Substitutions in an antibody Fv modelled against Asanoa MazF

The starting design was an antibody Fv that sat across several strands and adjoining loops of its target, the mRNA interferase MazF from Asanoa. All structures and effects on binding described here were computed predictions, not measurements.

Target sequence: MRAGTLYIADLGERHIRGAEQVGRRPVLIVHSHDYARIPNLALICPLTSTNRGVPNHVPLVPDAENGLRTPCFVMTEQIRAIDLGYLHRQVGRIGNAVLAEVLTILTERLIARR

Starting design: VH: QVQLQESGPGLVKPSETLSLTCTVSGFSIKNAELHWVRQAPGKGLEWLGVILYEGMANYNTPFTSRLTISVDTSKNQFSLKLSSVTAADTAVYYCARIYKEGLDHWGQGTLVTVSS VL: EIVLTQSPDFQSVTPKEKVTITCRASQSIGSKLHWYQQKPDQSPKLLIKHASTLESGIPSRFSGSGSGTDFTLTINSLEAEDAATYYCQQDAIFPLTFGQGTKLEIK

A model of the two together, with the target as the first chain:
């Protein structure tokens, strides 16, 4: 799995009933090559179709390579690690310019500086 | 009990829009993974598309310009619209879901014939 | 797009015999392959998920194996009710694709 790839992932909330479906949504892989050496983990940012107008949500315009049908936004502040077992279908890949924008936000805007 | 059922017109004229609704019960349609699959008479299964969380959809390549899948959570329904139909779109149309893996529940199917 | 090629397209078989159906993917799909049974005038029915996991309610005479590009559905002792068309399907990469189908008939 390489940074810039979109997958469908299970990112649902836990339910009292347990066996009910946990919601599925597109996510962007953002982990480095070195992070991929950690067994069974991927570092991801979820996508949303809702435009909330905030600077840390990076827009994605649908195209043939990314496999999206509707405009979406990468929610960089929602970055999390998930088990690889929650990743399902590959959707596509985003362009290098958009990936670079996402990675810049993650490294320069969201991490505290001391 | 999980159930899915297709409904809509069985006959559609060429160049018009094919419109189907799938009504689901026994599970919440919110955040569900819901698919349309079709089968032309005497032929194999053809995946059309899926709708996911927040109404995000993915369509099979030949249909990206003609197909819209949408969801109405208040009615526990999702729908298919296929524009500019031809005789090649004559098929049995199935709605189905994926719970964890595999299309584990299917509707009974509805035949749509495209004919003048 | 991942092409799934099933073999054979058609097979006429005697009850109680072992039946093997193969599915080959045009590129590796890991274990993200599922098998369906479709009887005439019926909806498809999930038999095997994730290459080898038997769906609840499916008889134990059905089994699946394989990973990567080569997959097999086995019916260890065919029964008359198993006359149907069988499809493999992958969901590793969009678009989801099905094999062309294998029709089993009873002699």
């Amino acid at each position: 799995m390489r940074a810039g790839t979109l997958y469908i992932a299970d990112l649902g909330e836990r339910h009292i009933r347990g066996a009910e479906q946990v919601g599925r949504r597109p996510v962007l892989i953002v982990h480095s090559h070195d992070y991929a050496r950690i067994p069974n983990l991927a570092l991801i940012c979820p996508l949303t179709s809702t435009n909330r107008g905030v600077p840390n949500h990076v827009p994605l315009v649908p195209d043939a390579e990314n496999g999206l049908r509707t405009p979406c936004f990468v929610m960089t502040e929602q970055i999390r690690a998930i088990d690889l077992g929650y990743l399902h279908r590959q959707v596509g890949r985003i362009g290098n310019a958009v990936l670079a924008e996402v990675l810049t936000i993650l490294t320069e805007r969201l991490i505290a500086r001391r | 009990q999980v159930q899915l059922q297709e409904s809509g017109p069985g006959l559609v004229k060429p160049s018009e829009t094919l419109s189907l609704t799938c009504t689901v019960s026994g599970f919440s349609i919110k955040n569900a993974e819901l698919h349309w699959v079709r089968q032309a008479p005497g032929k194999g299964l053809e995946w059309l598309g899926v709708i996911l969380y927040e109404g995000m959809a993915n369509y099979n390549t030949p249909f990206t310009s003609r197909l819209t899948i949408s969801v109405d959570t208040s009615k526990n329904q999702f729908s298919l619209k296929l524009s500019s139909v031809t005789a090649a779109d004559t098929a049995v149309y199935y709605c189905a879901r994926i719970y964890k893996e595999g299309l584990d529940h299917w509707g009974q199917g509805t035949l749509v014939t495209v004919s003048s | 797009e991942i092409v799934l090629t099933q073999s054979p397209d058609f097979q006429s078989v005697t009850p109680k015999e072992k039946v093997t159906i193969t599915c080959r993917a045009s590129q590796s799909i890991g274990s993200k392959l599922h098998w369906y049974q479709q009887k005439p005038d019926q909806s498809p029915k999930l038999l095997i998920k994730h290459a080898s996991t038997l769906e609840s309610g499916i008889p134990s005479r059905f089994s699946g194996s394989g990973s990567g590009t080569d997959f097999t559905l086995t019916i260890n002792s065919l029964e008359a009710e198993d006359a149907a068309t069988y499809y493999c399907q992958q969901d590793a990469i969009f678009p989801l694709t099905f094999g062309q189908g294998t029709k089993l008939e009873i002699k």

Numbering is sequential along each chain. Binder residues are labelled VH or VL, and unlabelled residues belong to MazF.

VH Glu33 formed salt bridges with Arg24 and Arg89, while VH Glu54 hydrogen-bonded to Thr48 and Ser49. CDR-L3 lay along Arg89 to Val91, pairing with the backbone of Gln90. Each variant was made from and compared with the baseline, the best design up to that point.

(1) VH Ile98→Pro + VL Asp91→Asn + VL Leu96→Tyr made predicted binding far weaker. In CDR-L3, VL Asp91 had formed a salt bridge with Arg89 and VL Leu96 had rested against it, while VH Ile98 in CDR-H3 only grazed the target. The variant could not be placed reliably. Lost charge pairing, crowding of Arg89 or a loop distorted by proline could each have contributed.

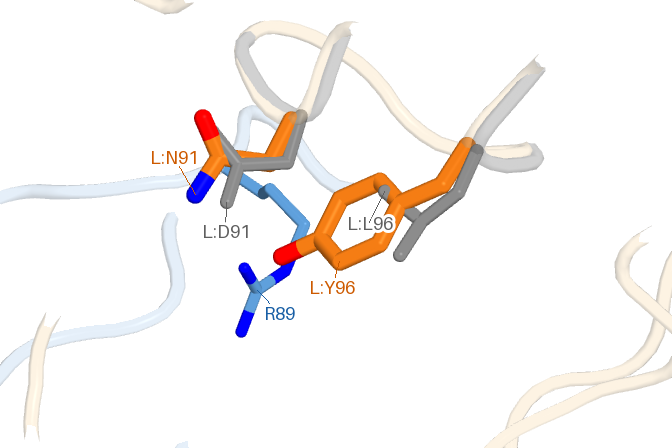
VL Asp91→Asn + VL Leu96→Tyr near Arg89, superposed on the baseline pose, with old side chains gray, new ones orange and target residues blue. In every panel, a dashed line is a polar contact in that particular model; the discussion ignores those that don't recur across predictions.

(2) VH Ala32→Tyr left predicted affinity essentially unchanged. This CDR-H1 alanine had only brushed Gln21, and tyrosine found no consistent partner, so the added ring apparently offered the interface little.

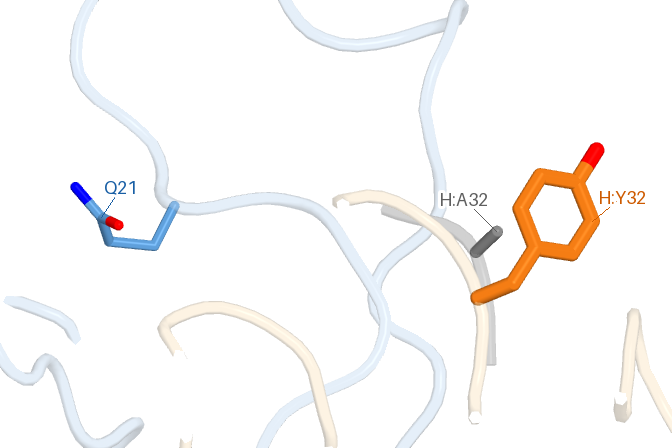
VH Ala32→Tyr, shown with Gln21.

(3) With VH Tyr53→His, predicted affinity increased, and this variant became the baseline. The CDR-H2 tyrosine had lain against Arg25, whereas histidine touched Arg24 and Arg25 only lightly. Arg24, however, gained hydrogen bonds to the backbones of VH Lys30 and VH Tyr99, along with packing from VH Glu33. Although a few contacts were lost elsewhere, the smaller ring may have let the neighbouring loops settle around this arginine.

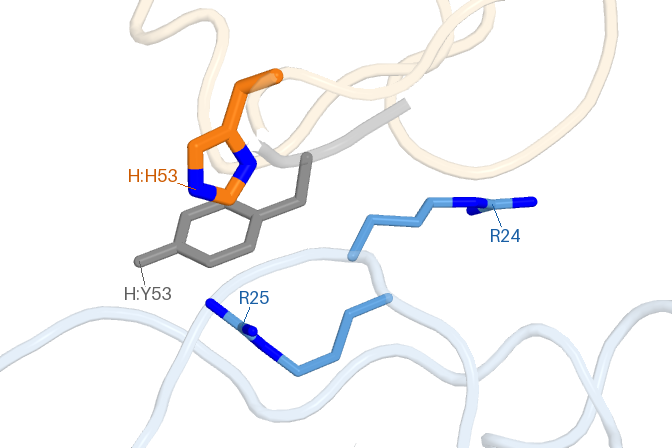
VH Tyr53→His beside Arg24 and Arg25.

(4) VL Phe94→Trp gave a poorer predicted binder. In the baseline, this CDR-L3 phenylalanine leaned on Arg89; tryptophan kept that contact and also reached Ile8 and Val91. The extra packing did not explain the decline, though the rigid indole may have been awkward to accommodate.

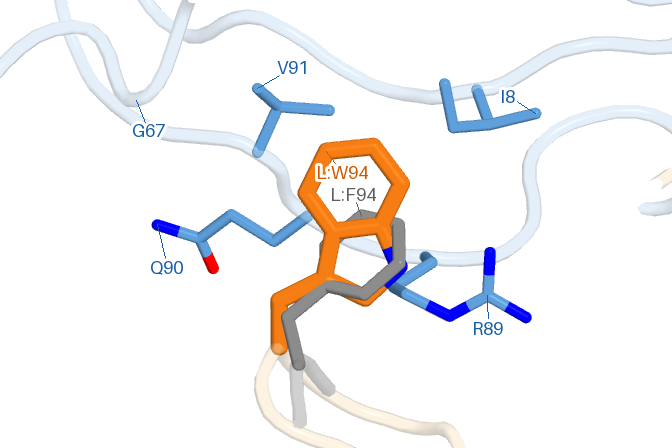
VL Phe94→Trp among Ile8, Arg89, Gln90 and Val91.

(5) VL Phe94→Ser strengthened predicted binding and was carried forward. Serine contacted Val91 as well as Arg89, and restored the main-chain hydrogen bond to Gln90 seen in the starting design. VH Asn31 gained a hydrogen bond to Glu13 as VH Tyr99 lost one, and VL Asp91 lost its salt bridge to Arg89. Removing the ring plausibly let CDR-L3 fit the target strand well enough to outweigh these losses.

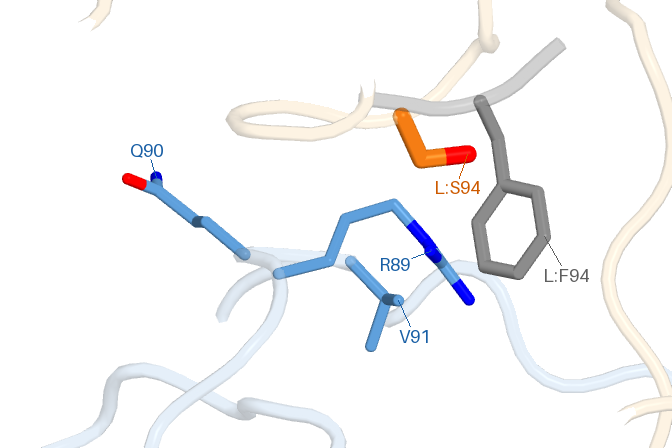
VL Phe94→Ser alongside Arg89, Gln90 and Val91.

(6) After VH Glu33→Asn, predicted affinity decreased sharply. The CDR-H1 glutamate had bridged Arg24 and Arg89, and without it no dependable binding orientation emerged. Asparagine is shorter and neutral, so this single substitution suggested that the two arginines required the charge of glutamate, its reach, or both.

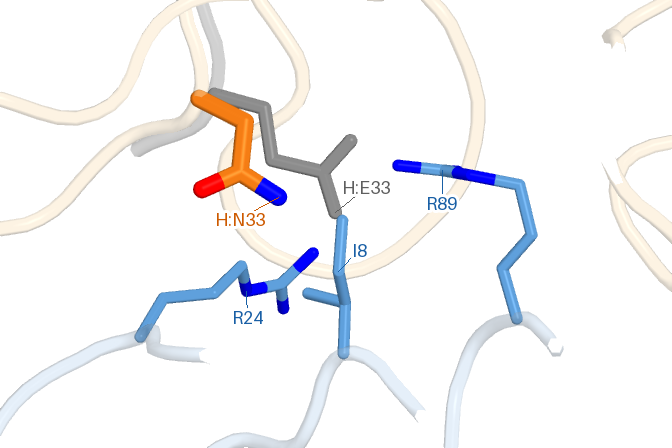
VH Glu33→Asn superposed on the baseline pose, with Ile8, Arg24 and Arg89.

(7) VH Tyr59→Phe produced a comparable predicted binder. Either ring at this CDR-H2 position rested against Arg69, implying that the hydroxyl contributed little.

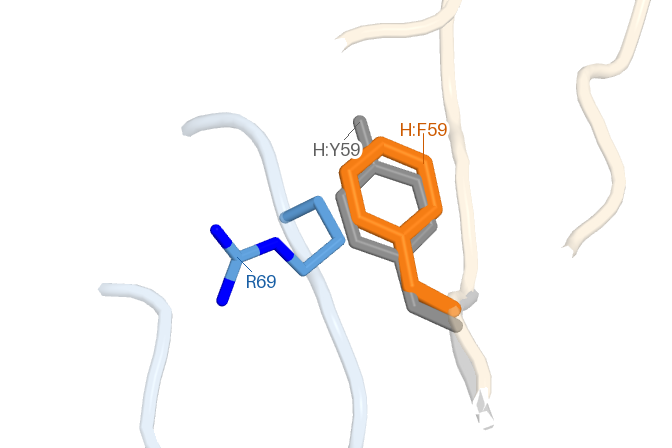
VH Tyr59→Phe next to Arg69.

(8) VH Lys30→Thr + VH Leu52→Tyr + VH Gly55→Asn yielded a better predicted binder, which became the baseline. In CDR-H1, VH Thr30 kept the main-chain hydrogen bond to Arg24. In CDR-H2, VH Tyr52 still met Ile8 but exchanged the leucine's contacts with Arg25 and Pro26 for a hydrogen bond to Arg89, while VH Asn55, like glycine, scarcely reached Thr70. Nearby, VH Glu54 regained a hydrogen bond to Ser49 and VH Met56 came against Arg25. The gain could not be assigned to any one substitution.

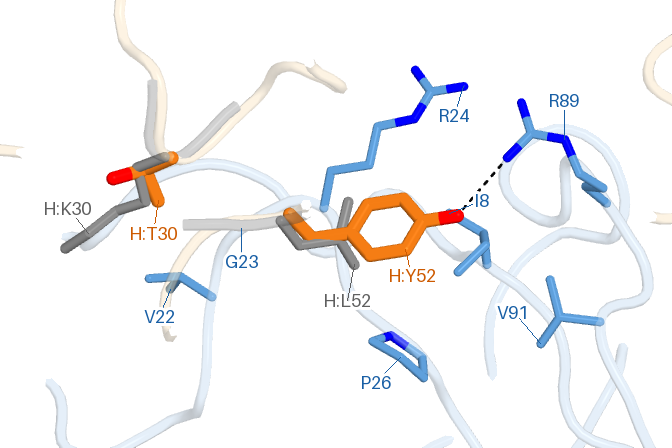
VH Lys30→Thr + VH Leu52→Tyr, with Ile8, Arg24, Pro26 and Arg89.

(9) Predicted binding was much weaker with VH Glu54→Asn + VH Asn58→Tyr + VL Ser94→Phe. VH Glu54, in CDR-H2, had made a salt bridge to Arg25 and hydrogen bonds to Thr48 and Ser49; asparagine merely touched Arg25 and bonded to Ser49 through its backbone. VH Tyr58 traded a hydrogen bond to the Gly67 backbone for broader packing, and VL Phe94 lost the pairing with Gln90. The missing polar contacts probably mattered, and variant 5 had already favoured serine over phenylalanine, but the individual costs were not resolved.

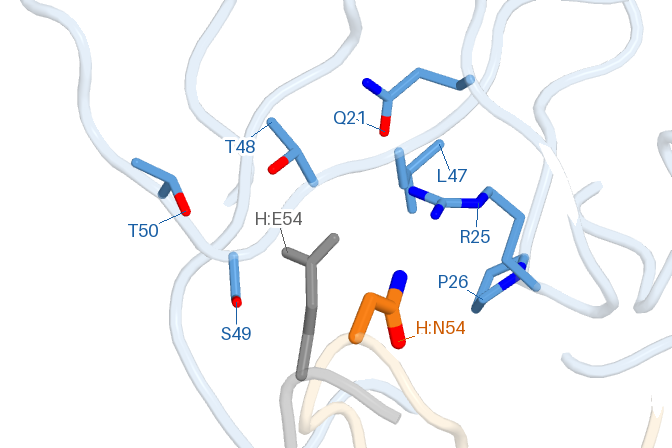
VH Glu54→Asn facing Arg25, Thr48 and Ser49.

(10) VH Glu33→Asn + VH Glu54→Asn + VL Ser94→Phe greatly decreased predicted affinity. The carboxylates that had paired with Arg24, Arg25 and Arg89 were gone, and the complex could not be modelled with confidence. Since VH Glu33→Asn alone had done similar damage, this variant revealed little about the other two substitutions.

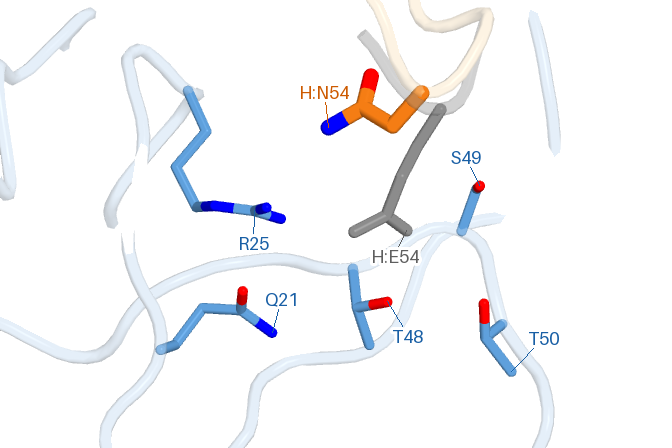
VH Glu54→Asn superposed on the baseline pose, with Arg25, Thr48 and Ser49.

(11) VL Ser94→Arg made no appreciable difference to predicted binding. Arginine preserved the pairing with Gln90 and the packing against Val91, and added a hydrogen bond to the Val91 backbone, while VL Lys32 and VL Asp91 lost hydrogen bonds to His88 and Arg89, respectively. A long, flexible side chain was thus tolerated, suggesting that the aromatic residues had suffered from their shape more than from size alone.

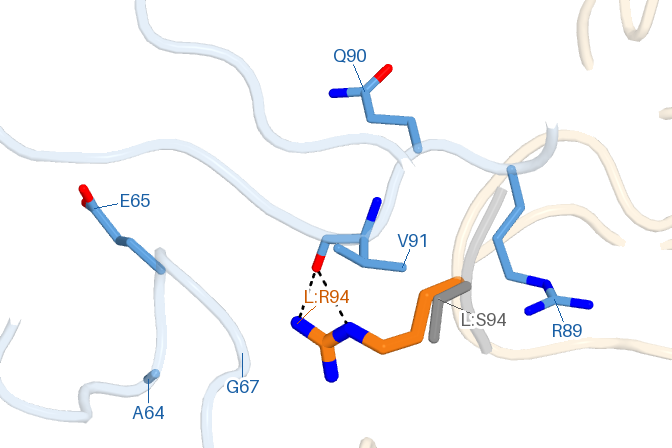
VL Ser94→Arg, shown with Glu65, Arg89, Gln90 and Val91.

(12) VH Glu54→Tyr + VH Ala57→Phe + VL Lys32→Thr resulted in a far poorer predicted binder. VH Tyr54 only skimmed Ser49, forfeiting the glutamate's network with Arg25, Thr48 and Ser49. In CDR-L1, the short VL Thr32 lost the lysine's hydrogen bonds to the backbones of Leu87 and His88. VH Phe57 extended the alanine's packing from Arg69 to Thr70. As in variant 9, added aromatic contact seemed unable to replace polar bonds, although no substitution was isolated.

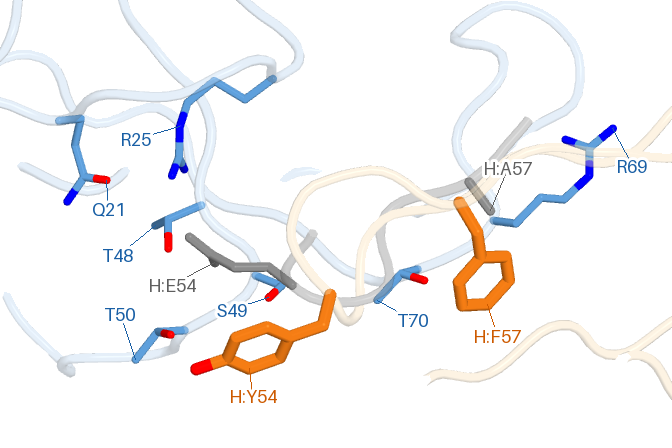
VH Glu54→Tyr + VH Ala57→Phe, with Arg25, Thr48, Ser49, Arg69 and Thr70.

(13) When VH Tyr59→Phe was repeated on the newer baseline, predicted affinity again held steady. The ring still lay against Arg69, with or without its hydroxyl.

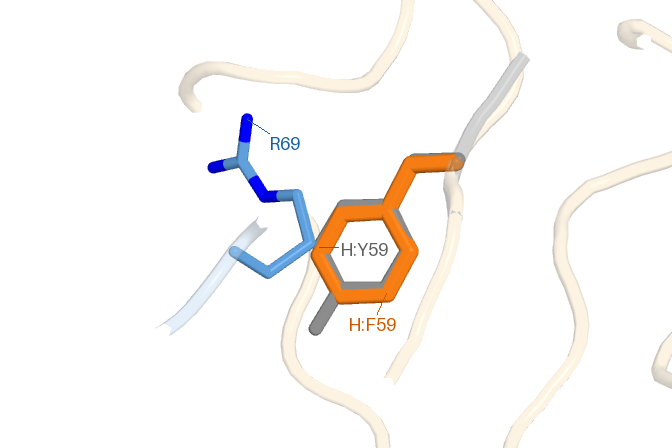
VH Tyr59→Phe beside Arg69.

(14) With VL Ile93→Glu, predicted binding was about as strong as before. This CDR-L3 isoleucine had made only glancing contact with Arg89 and Gln90. Glutamate settled against Gln90 but formed no salt bridge, and VL Lys32 and VL Asp91 each lost a hydrogen bond. Simply placing an acid near Arg89 was apparently not enough.

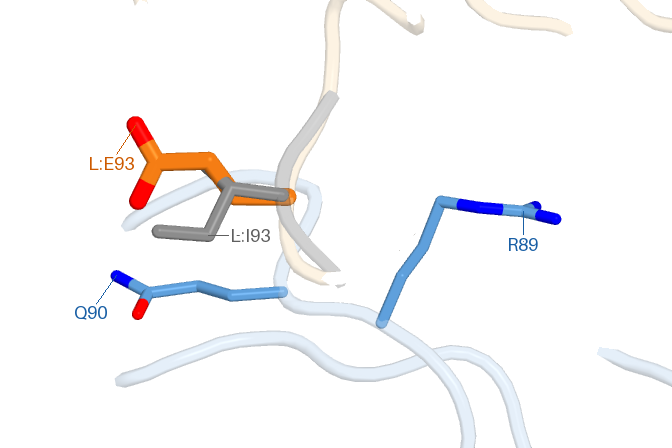
VL Ile93→Glu near Arg89 and Gln90.

(15) The reversion VH Tyr52→Leu had little effect on predicted affinity. Leucine kept the contact with Ile8 and gave up the hydrogen bond to Arg89, but recovered packing against Arg25 and Pro26, seemingly an even exchange. The gain in variant 8 therefore probably did not depend on this tyrosine, yet the contacts of VH Thr30 and VH Asn55 offered no clear explanation either.

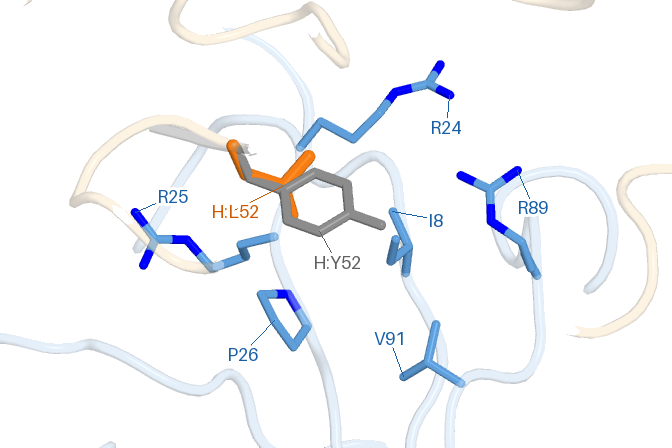
VH Tyr52→Leu among Ile8, Arg25, Pro26 and Arg89.

Variant 8 was the best design overall and a far stronger predicted binder than the starting Fv. It carried VH Lys30→Thr + VH Leu52→Tyr + VH Tyr53→His + VH Gly55→Asn + VL Phe94→Ser, and its interface was modelled with confidence.

Final design: VH: QVQLQESGPGLVKPSETLSLTCTVSGFSITNAELHWVRQAPGKGLEWLGVIYHENMANYNTPFTSRLTISVDTSKNQFSLKLSSVTAADTAVYYCARIYKEGLDHWGQGTLVTVSS VL: EIVLTQSPDFQSVTPKEKVTITCRASQSIGSKLHWYQQKPDQSPKLLIKHASTLESGIPSRFSGSGSGTDFTLTINSLEAEDAATYYCQQDAISPLTFGQGTKLEIK

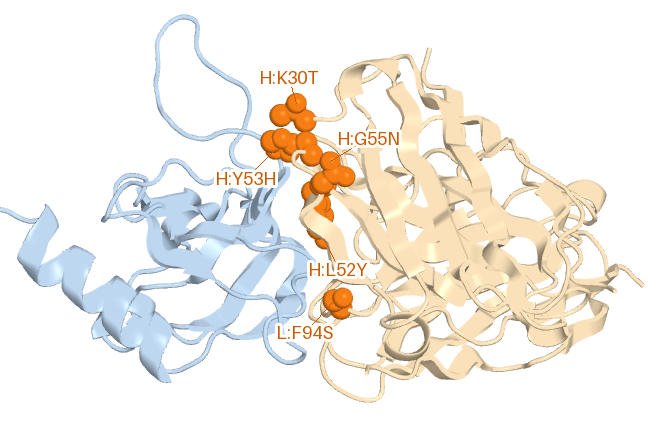
The final complex, with MazF pale blue, the Fv pale orange and side chains that differ from the start as orange spheres.

Against this arginine-rich surface, the predictions favoured precisely placed acids. The clearest case was VH Glu33, between Arg24 and Arg89. VH Glu54, facing Arg25, Thr48 and Ser49, also appeared important, though it was only replaced in combination. The models preferred histidine to tyrosine at VH 53, and at VL 94 a non-aromatic residue, such as serine or arginine, that preserved backbone pairing with Gln90. VH Met56 supplied packing around Pro26 and Leu47, VL Lys32 bonded to the Leu87 and His88 backbones, and VL Asp91 and VL Leu96 engaged Arg89, but none was tested alone. VH 52 accepted leucine or tyrosine against Ile8, and VH 59 tyrosine or phenylalanine against Arg69. The predictions argued against neutralising the two VH glutamates, placing phenylalanine or tryptophan at VL 94, and trading polar networks for aromatic bulk.